Engineer: What is the target, and where is the site?

Analyst: It is a bacterial DUF5619 domain-containing protein. The site spans helices, strands and loops, mixing acidic side chains with hydrophobic ones. All structures and binding effects here are computed, not measured.

Engineer: The target sequence is MKIDNRQDVIDSRDIIERIEELEELEELEELEKEEIETLKDVAEQCSDYAADWEYGETLIRDTYFKEYAIELAHDCCEMPENPSWPHHHIDWDAAAEELQMDYLMVNYDGVEYWIR

The starting binder, a 94-residue minibinder, is SRNLSPEQKKLQRLILFISVLQARAERRVAERGREGPRVSDAEVERLARELERAKSPREMARIVKRYLDEYPSYESLRRIAQAAKRVARRKMAQ

The predicted pose of the binder on its target:
């Protein structure tokens, strides 16, 4: 599976596995050298923060984080299935920003991701 | 990148949310400046049974919040969150 910074959601185990695949090659092409350096940089930013990095953590692309927060609220919080007043007035930009206080921002080749 | 059912995706989000709830509970302990009661092994076993019987991730989150509120010590918060994640992961595997 190919990993890149256009994916909305990335599993840490997929990053780990791709790094291992590249390390097993006897010789890396120039793009593969850039890829492994980029993935190792992402892993370095995350591993001291995310205790379950090796077991599976989720990186959420910044542009997707609000949609993630809305789904989380419907699944895990006291949200009606079909929101009406006052729940349809929730400021989701503000809600997502507050939730991000519990996350670490990491940079994947110029694209912001969030991990807990 | 992983083929999860809708129910499995809800449980995955719950696991992440449990970590958030733990972090928020830890901040409340820090703000208060002292730890409160510790959770017992029997109470952790009861938590696990309540979570197994829960009918939805929302009910599971409600149960976890209650235990985190009642046992505001760093060790207990960690133990409660870990036990809850174990149950959620087991449900994902079913």
């Amino acid at each position: 599976m190919k990993i890149d910074n256009r994916q909305d959601v990335i599993d840490s185990r997929d990053i780990i596995e791709r790094i291992e695949e590249l390390e097993e090659l006897e010789e890396l092409e120039e793009l593969e050298k850039e890829e492994i350096e980029t993935l190792k940089d992402v892993a370095e930013q995350c591993s001291d923060y995310a205790a379950d990095w090796e077991y599976g953590e989720t990186l959420i692309r910044d542009t997707y984080f609000k949609e993630y927060a809305i789904e989380l609220a419907h699944d895990c919080c006291e949200m009606p299935e079909n929101p009406s007043w006052p729940h349809h007035h929730i400021d989701w930009d503000a809600a997502a920003e507050e939730l991000q206080m519990d996350y670490l921002m990491v940079n994947y080749d110029g694209v912001e991701y969030w991990i807990r | 990148s992983r083929n999860l059912s809708p129910e499995q995706k809800k449980l995955q989000r719950l696991i992440l949310f449990i970590s958030v709830l733990q972090a928020r509970a830890e901040r409340r302990v820090a703000e208060r400046g002292r730890e409160g009661p510790r959770v017992s092994d029997a109470e952790v076993e009861r938590l696990a049974r309540e979570l197994e019987r829960a009918k939805s991730p929302r009910e599971m989150a409600r149960i976890v919040k209650r235990y985190l509120d009642e046992y505001p010590s760093y060790e207990s918060l960690r133990r409660i969150a870990q036990a809850a994640k174990r149950v959620a992961r087991r449900k994902m595997a079913q």

What does L14S/V20Y do in the binder's first helix?

Analyst: It is predicted to be harmless, with no gain, so the start remains the running best. Serine only grazes target C76, where leucine was seated. Tyrosine gains a hydrogen bond to target E98 while binder R24 loses its salt bridge, so the changes may cancel.

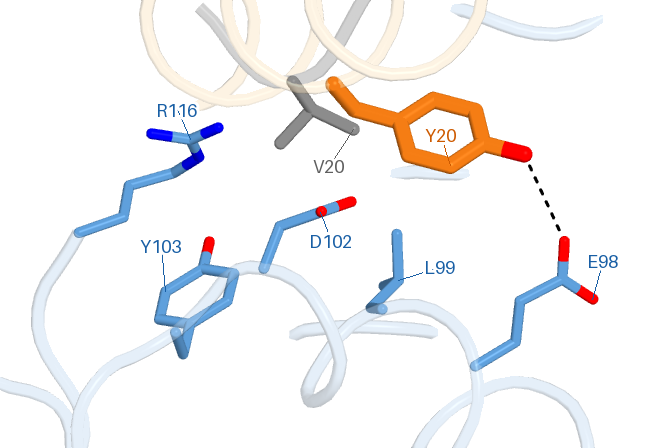
V20Y near target E98 and L99, with the old side chain gray, the new orange and target residues blue. Dashes in these pictures mark polar contacts in a single prediction; only those that persist from model to model count as bonds in the text.

Engineer: What about K10M/R13Y in helix 1, with R58H/R62K in helix 3?

Analyst: Computed binding goes down sharply, and the mutant cannot be placed reliably. The original arginines formed salt bridges to target D75 and E78 and hydrogen bonds to its backbone. Disturbing them together is a plausible cause.

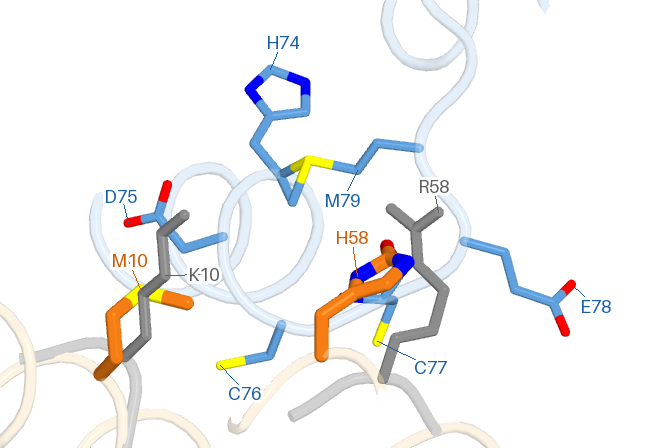
R58H and K10M beside target H74 through M79.

Engineer: And R13Q/F17A/A23L/A61L?

Analyst: This is predicted to be very harmful, with no trustworthy pose. It removes the charge that paired with target D75 and the ring that covered target L72, C76 and C77, but blame cannot be assigned to one edit.

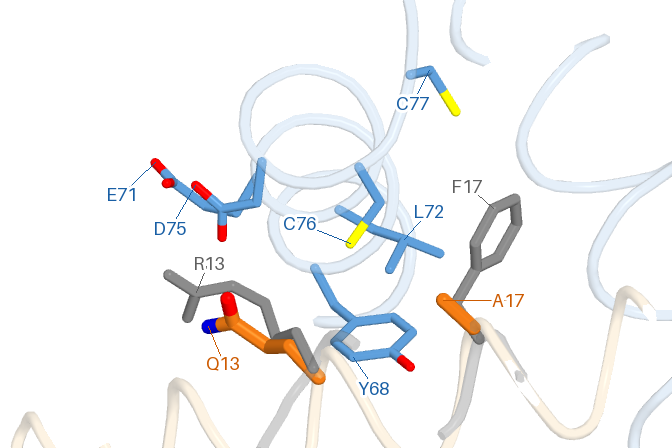
R13Q and F17A laid onto the earlier pose, near target Y68, L72, D75 and C76.

Engineer: How does L16D/S19G fare in helix 1?

Analyst: Computed binding goes up greatly, making this the running best. Leucine simply rested against target Y68, whereas aspartate hydrogen-bonds to target Y68 and Y103. Satisfying those tyrosines may outweigh repulsion from nearby target E57. Glycine, like serine, only brushes target R116, though its share isn't isolated.

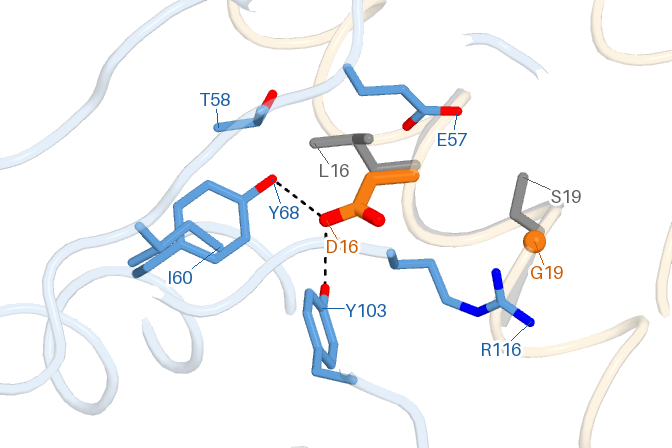
L16D and S19G near target E57, Y68, Y103 and R116.

Engineer: What happens with S1N/D16M/F17L/A61M?

Analyst: The mutant is predicted to be very harmful. M16 lies against target T58, I60 and Y68 but loses the tyrosine hydrogen bonds. L17 keeps target L72 without reaching the cysteines. Both losses could matter.

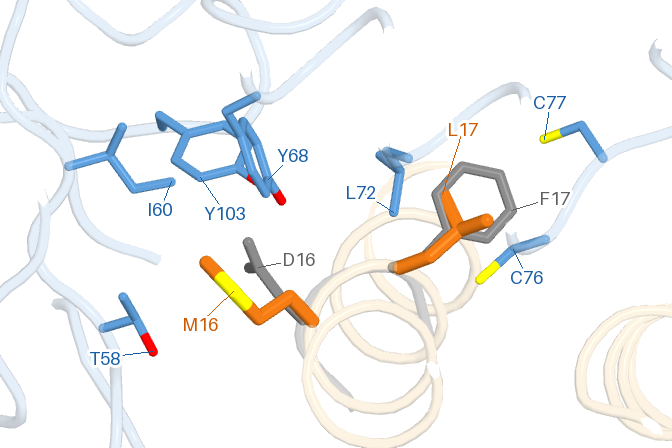
D16M and F17L near target Y68, L72, C76 and Y103.

Engineer: And S5T/F17Y?

Analyst: Computed binding holds level, and the running best stays. Position 5, in the opening loop, has no lasting target contact either way. Tyrosine covers target L72, C76 and C77 as phenylalanine does, suggesting either ring suits this patch.

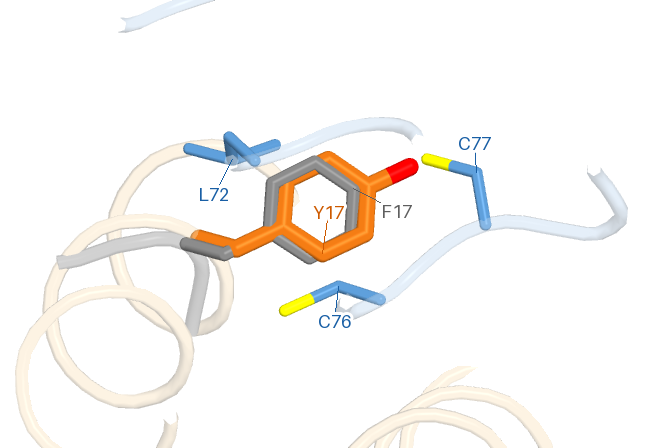
F17Y beside target L72, C76 and C77.

Engineer: What of Q12M/R58K/A61V/M92E, across helices 1, 3 and 4?

Analyst: It is predicted to be helpful and becomes the running best. E92 gains a salt bridge to target R13, a rare positive partner here. M12 swaps a hydrogen bond for close contact with target G56, and V61 stays against target C76. K58 makes fewer hydrogen bonds than arginine, while binder R89 gains one to target G56. No edit can claim the credit alone.

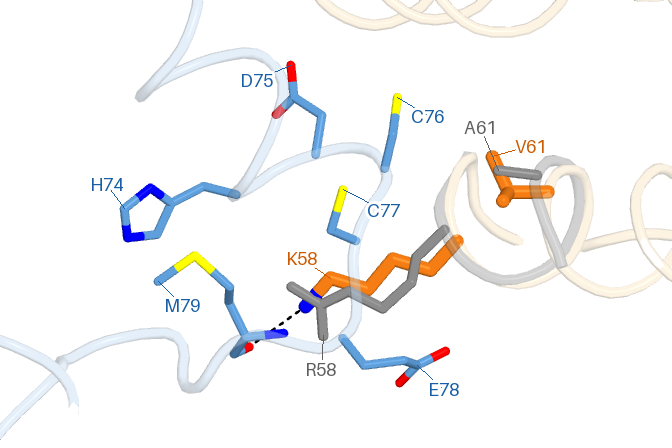
R58K and A61V near target D75, C76 and M79.

Engineer: How about M12P/R13Q/K58A/R62E?

Analyst: Computed binding goes down steeply. Q13 hydrogen-bonds to target E71 but cannot replace arginine's salt bridges to target E71 and D75. A58 loses the backbone hydrogen bonds, and E62 faces target E78 with the same charge. Proline may also strain helix 1.

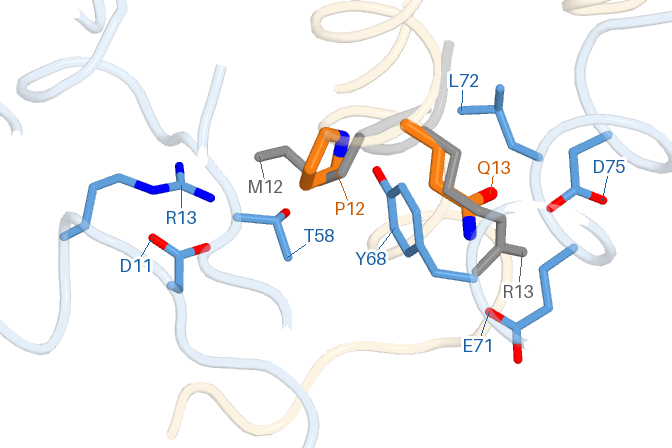
R13Q and M12P near target T58, Y68, E71 and D75.

Engineer: What does R2F/R27I do?

Analyst: The pair is predicted to be harmful. In the binder's opening loop, R2 formed salt bridges with target D11, D14 and E17; phenylalanine just leans on target M1. In helix 1, I27 gives up the bridge to target D102. Lost charge pairing probably explains the drop.

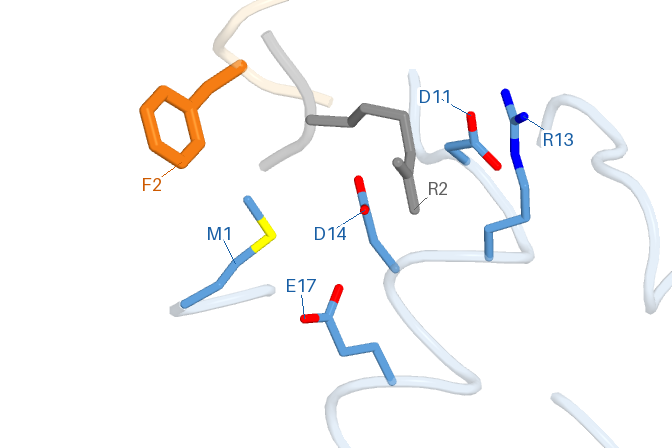
R2F near target M1, D11, D14 and E17.

Engineer: And S1M/R2I/M12A/E92L?

Analyst: Down goes computed binding, by a large margin. I2, A12 and L92 all lose their hold on the target, including the salt bridges from positions 2 and 92. The new methionine meets target D11 and R13, apparently too little to compensate.

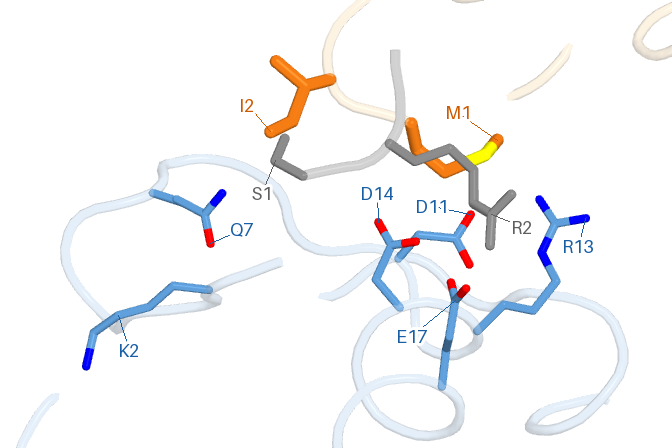
R2I and S1M near target D11, R13, D14 and E17.

Engineer: What about R13H/P57N?

Analyst: That is predicted to be harmful. Histidine keeps contact with target Y68, E71 and L72 and hydrogen-bonds to target D75, but the salt bridges disappear, as expected for a mostly neutral ring. Position 57, in helix 3, stays marginal, so arginine's charge is the likelier loss.

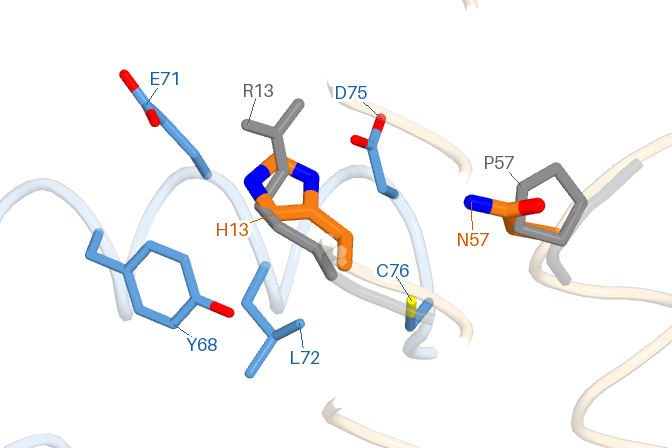
R13H and P57N near target E71, L72, D75 and C76.

Engineer: How does S1D/G19D/R27V/R62Y fare?

Analyst: Computed binding goes down heavily. D19 gains a salt bridge to target R116, replacing glycine's backbone hydrogen bond, but V27 and Y62 abandon the bridges to target D102 and E78. D1 also brings negative charge near target D14, which may add to the cost.

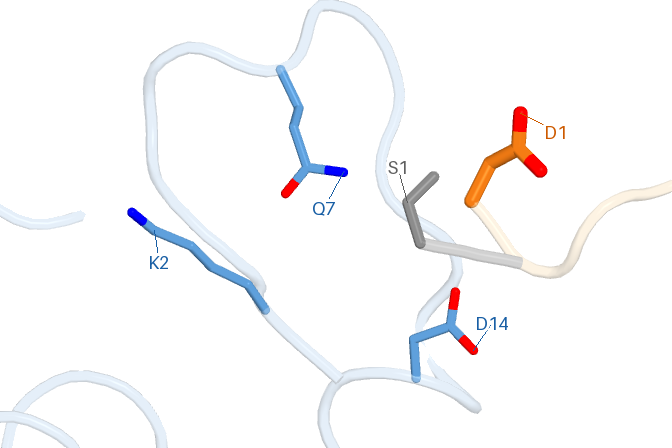
S1D near target K2, Q7 and D14.

Engineer: And S1H/M12N/F17D/R24G?

Analyst: The combination is predicted to be very harmful, and the pose moves. D17 replaces a hydrophobic ring with an acid beside target D75, while G24 drops a salt bridge to target D102. With the binder repositioned, individual effects are hard to separate.

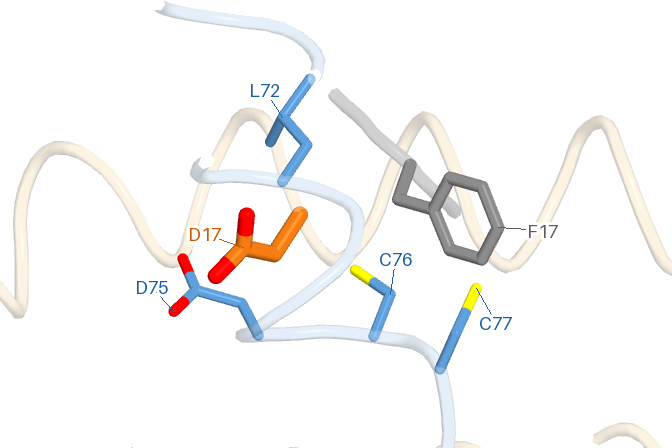
F17D near target L72, D75, C76 and C77.

Engineer: What happens with S1M/K58R?

Analyst: It is predicted to be harmless, leaving the running best in place. Arginine regains hydrogen bonds to the target backbone at H74 and C77, and methionine touches target M1 and Q7. The added contacts bring no evident gain, suggesting either basic residue serves at 58.

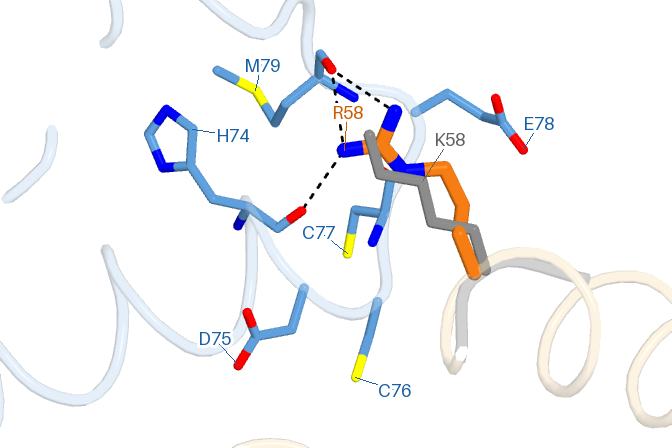
K58R beside target H74 through M79.

Engineer: What about K10L/L14K in helix 1?

Analyst: Computed binding goes down. L10 still touches target D75, though without a complementary charge, and K14 leaves target C76. Serine at 14 was tolerated in another mutant despite weak contact, so losing leucine may not be the whole explanation.

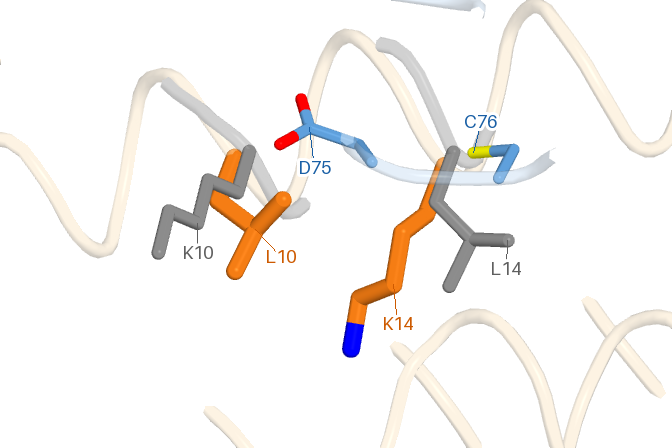
K10L and L14K near target D75 and C76.

Engineer: And R2E/R24K/R62D/R89K?

Analyst: This is predicted to be very harmful. E2 loses the target's acidic cluster, and D62 meets like charge at target E78. K24 loses the bridge to target D102, while K89, in helix 4, keeps target D52 but not Y55, G56 or E57. The charge reversals are likely culprits, though lysine may also lack arginine's reach.

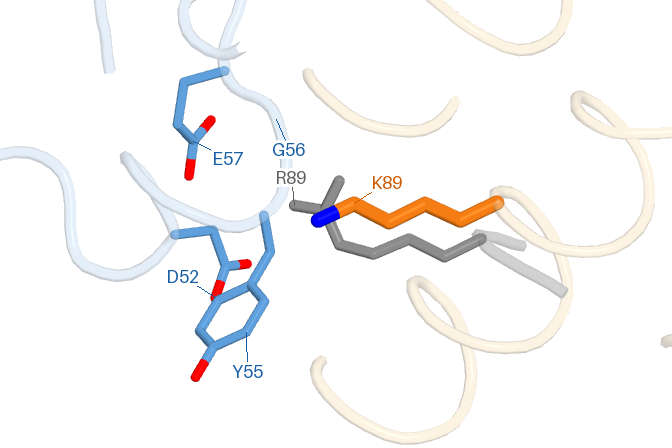
R89K near target D52, Y55, G56 and E57.

Engineer: Which design is best overall?

Analyst: The one carrying L16D/S19G and Q12M/R58K/A61V/M92E. Its predicted binding is far above the start's, with a confidently modelled interface.

Its sequence is SRNLSPEQKKLMRLIDFIGVLQARAERRVAERGREGPRVSDAEVERLARELERAKSPKEMVRIVKRYLDEYPSYESLRRIAQAAKRVARRKEAQ

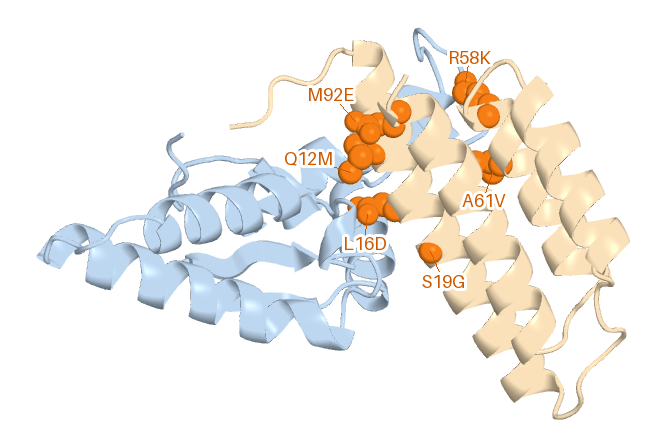
The whole final complex, with the target pale blue, the binder pale orange and side chains differing from the start as orange spheres.

Engineer: What does this target want from a binder?

Analyst: The predictions favor positive charges facing its acids: binder R2 at target D11, D14 and E17; R13 at target E71 and D75; R24 and R27 at target D102; R62 at target E78; and R89 at target D52 and E57. Binder position 58 takes lysine or arginine against the target backbone.

They also favor an aromatic ring at binder 17 over target L72, C76 and C77, aspartate at 16 for target Y68 and Y103, alongside G19, and possibly glutamate at 92 for target R13. Mutants that neutralize or reverse those arginines, or remove the ring, fare worse in the models, so avoid such edits. Because edits come in groups, each position's contribution remains an inference.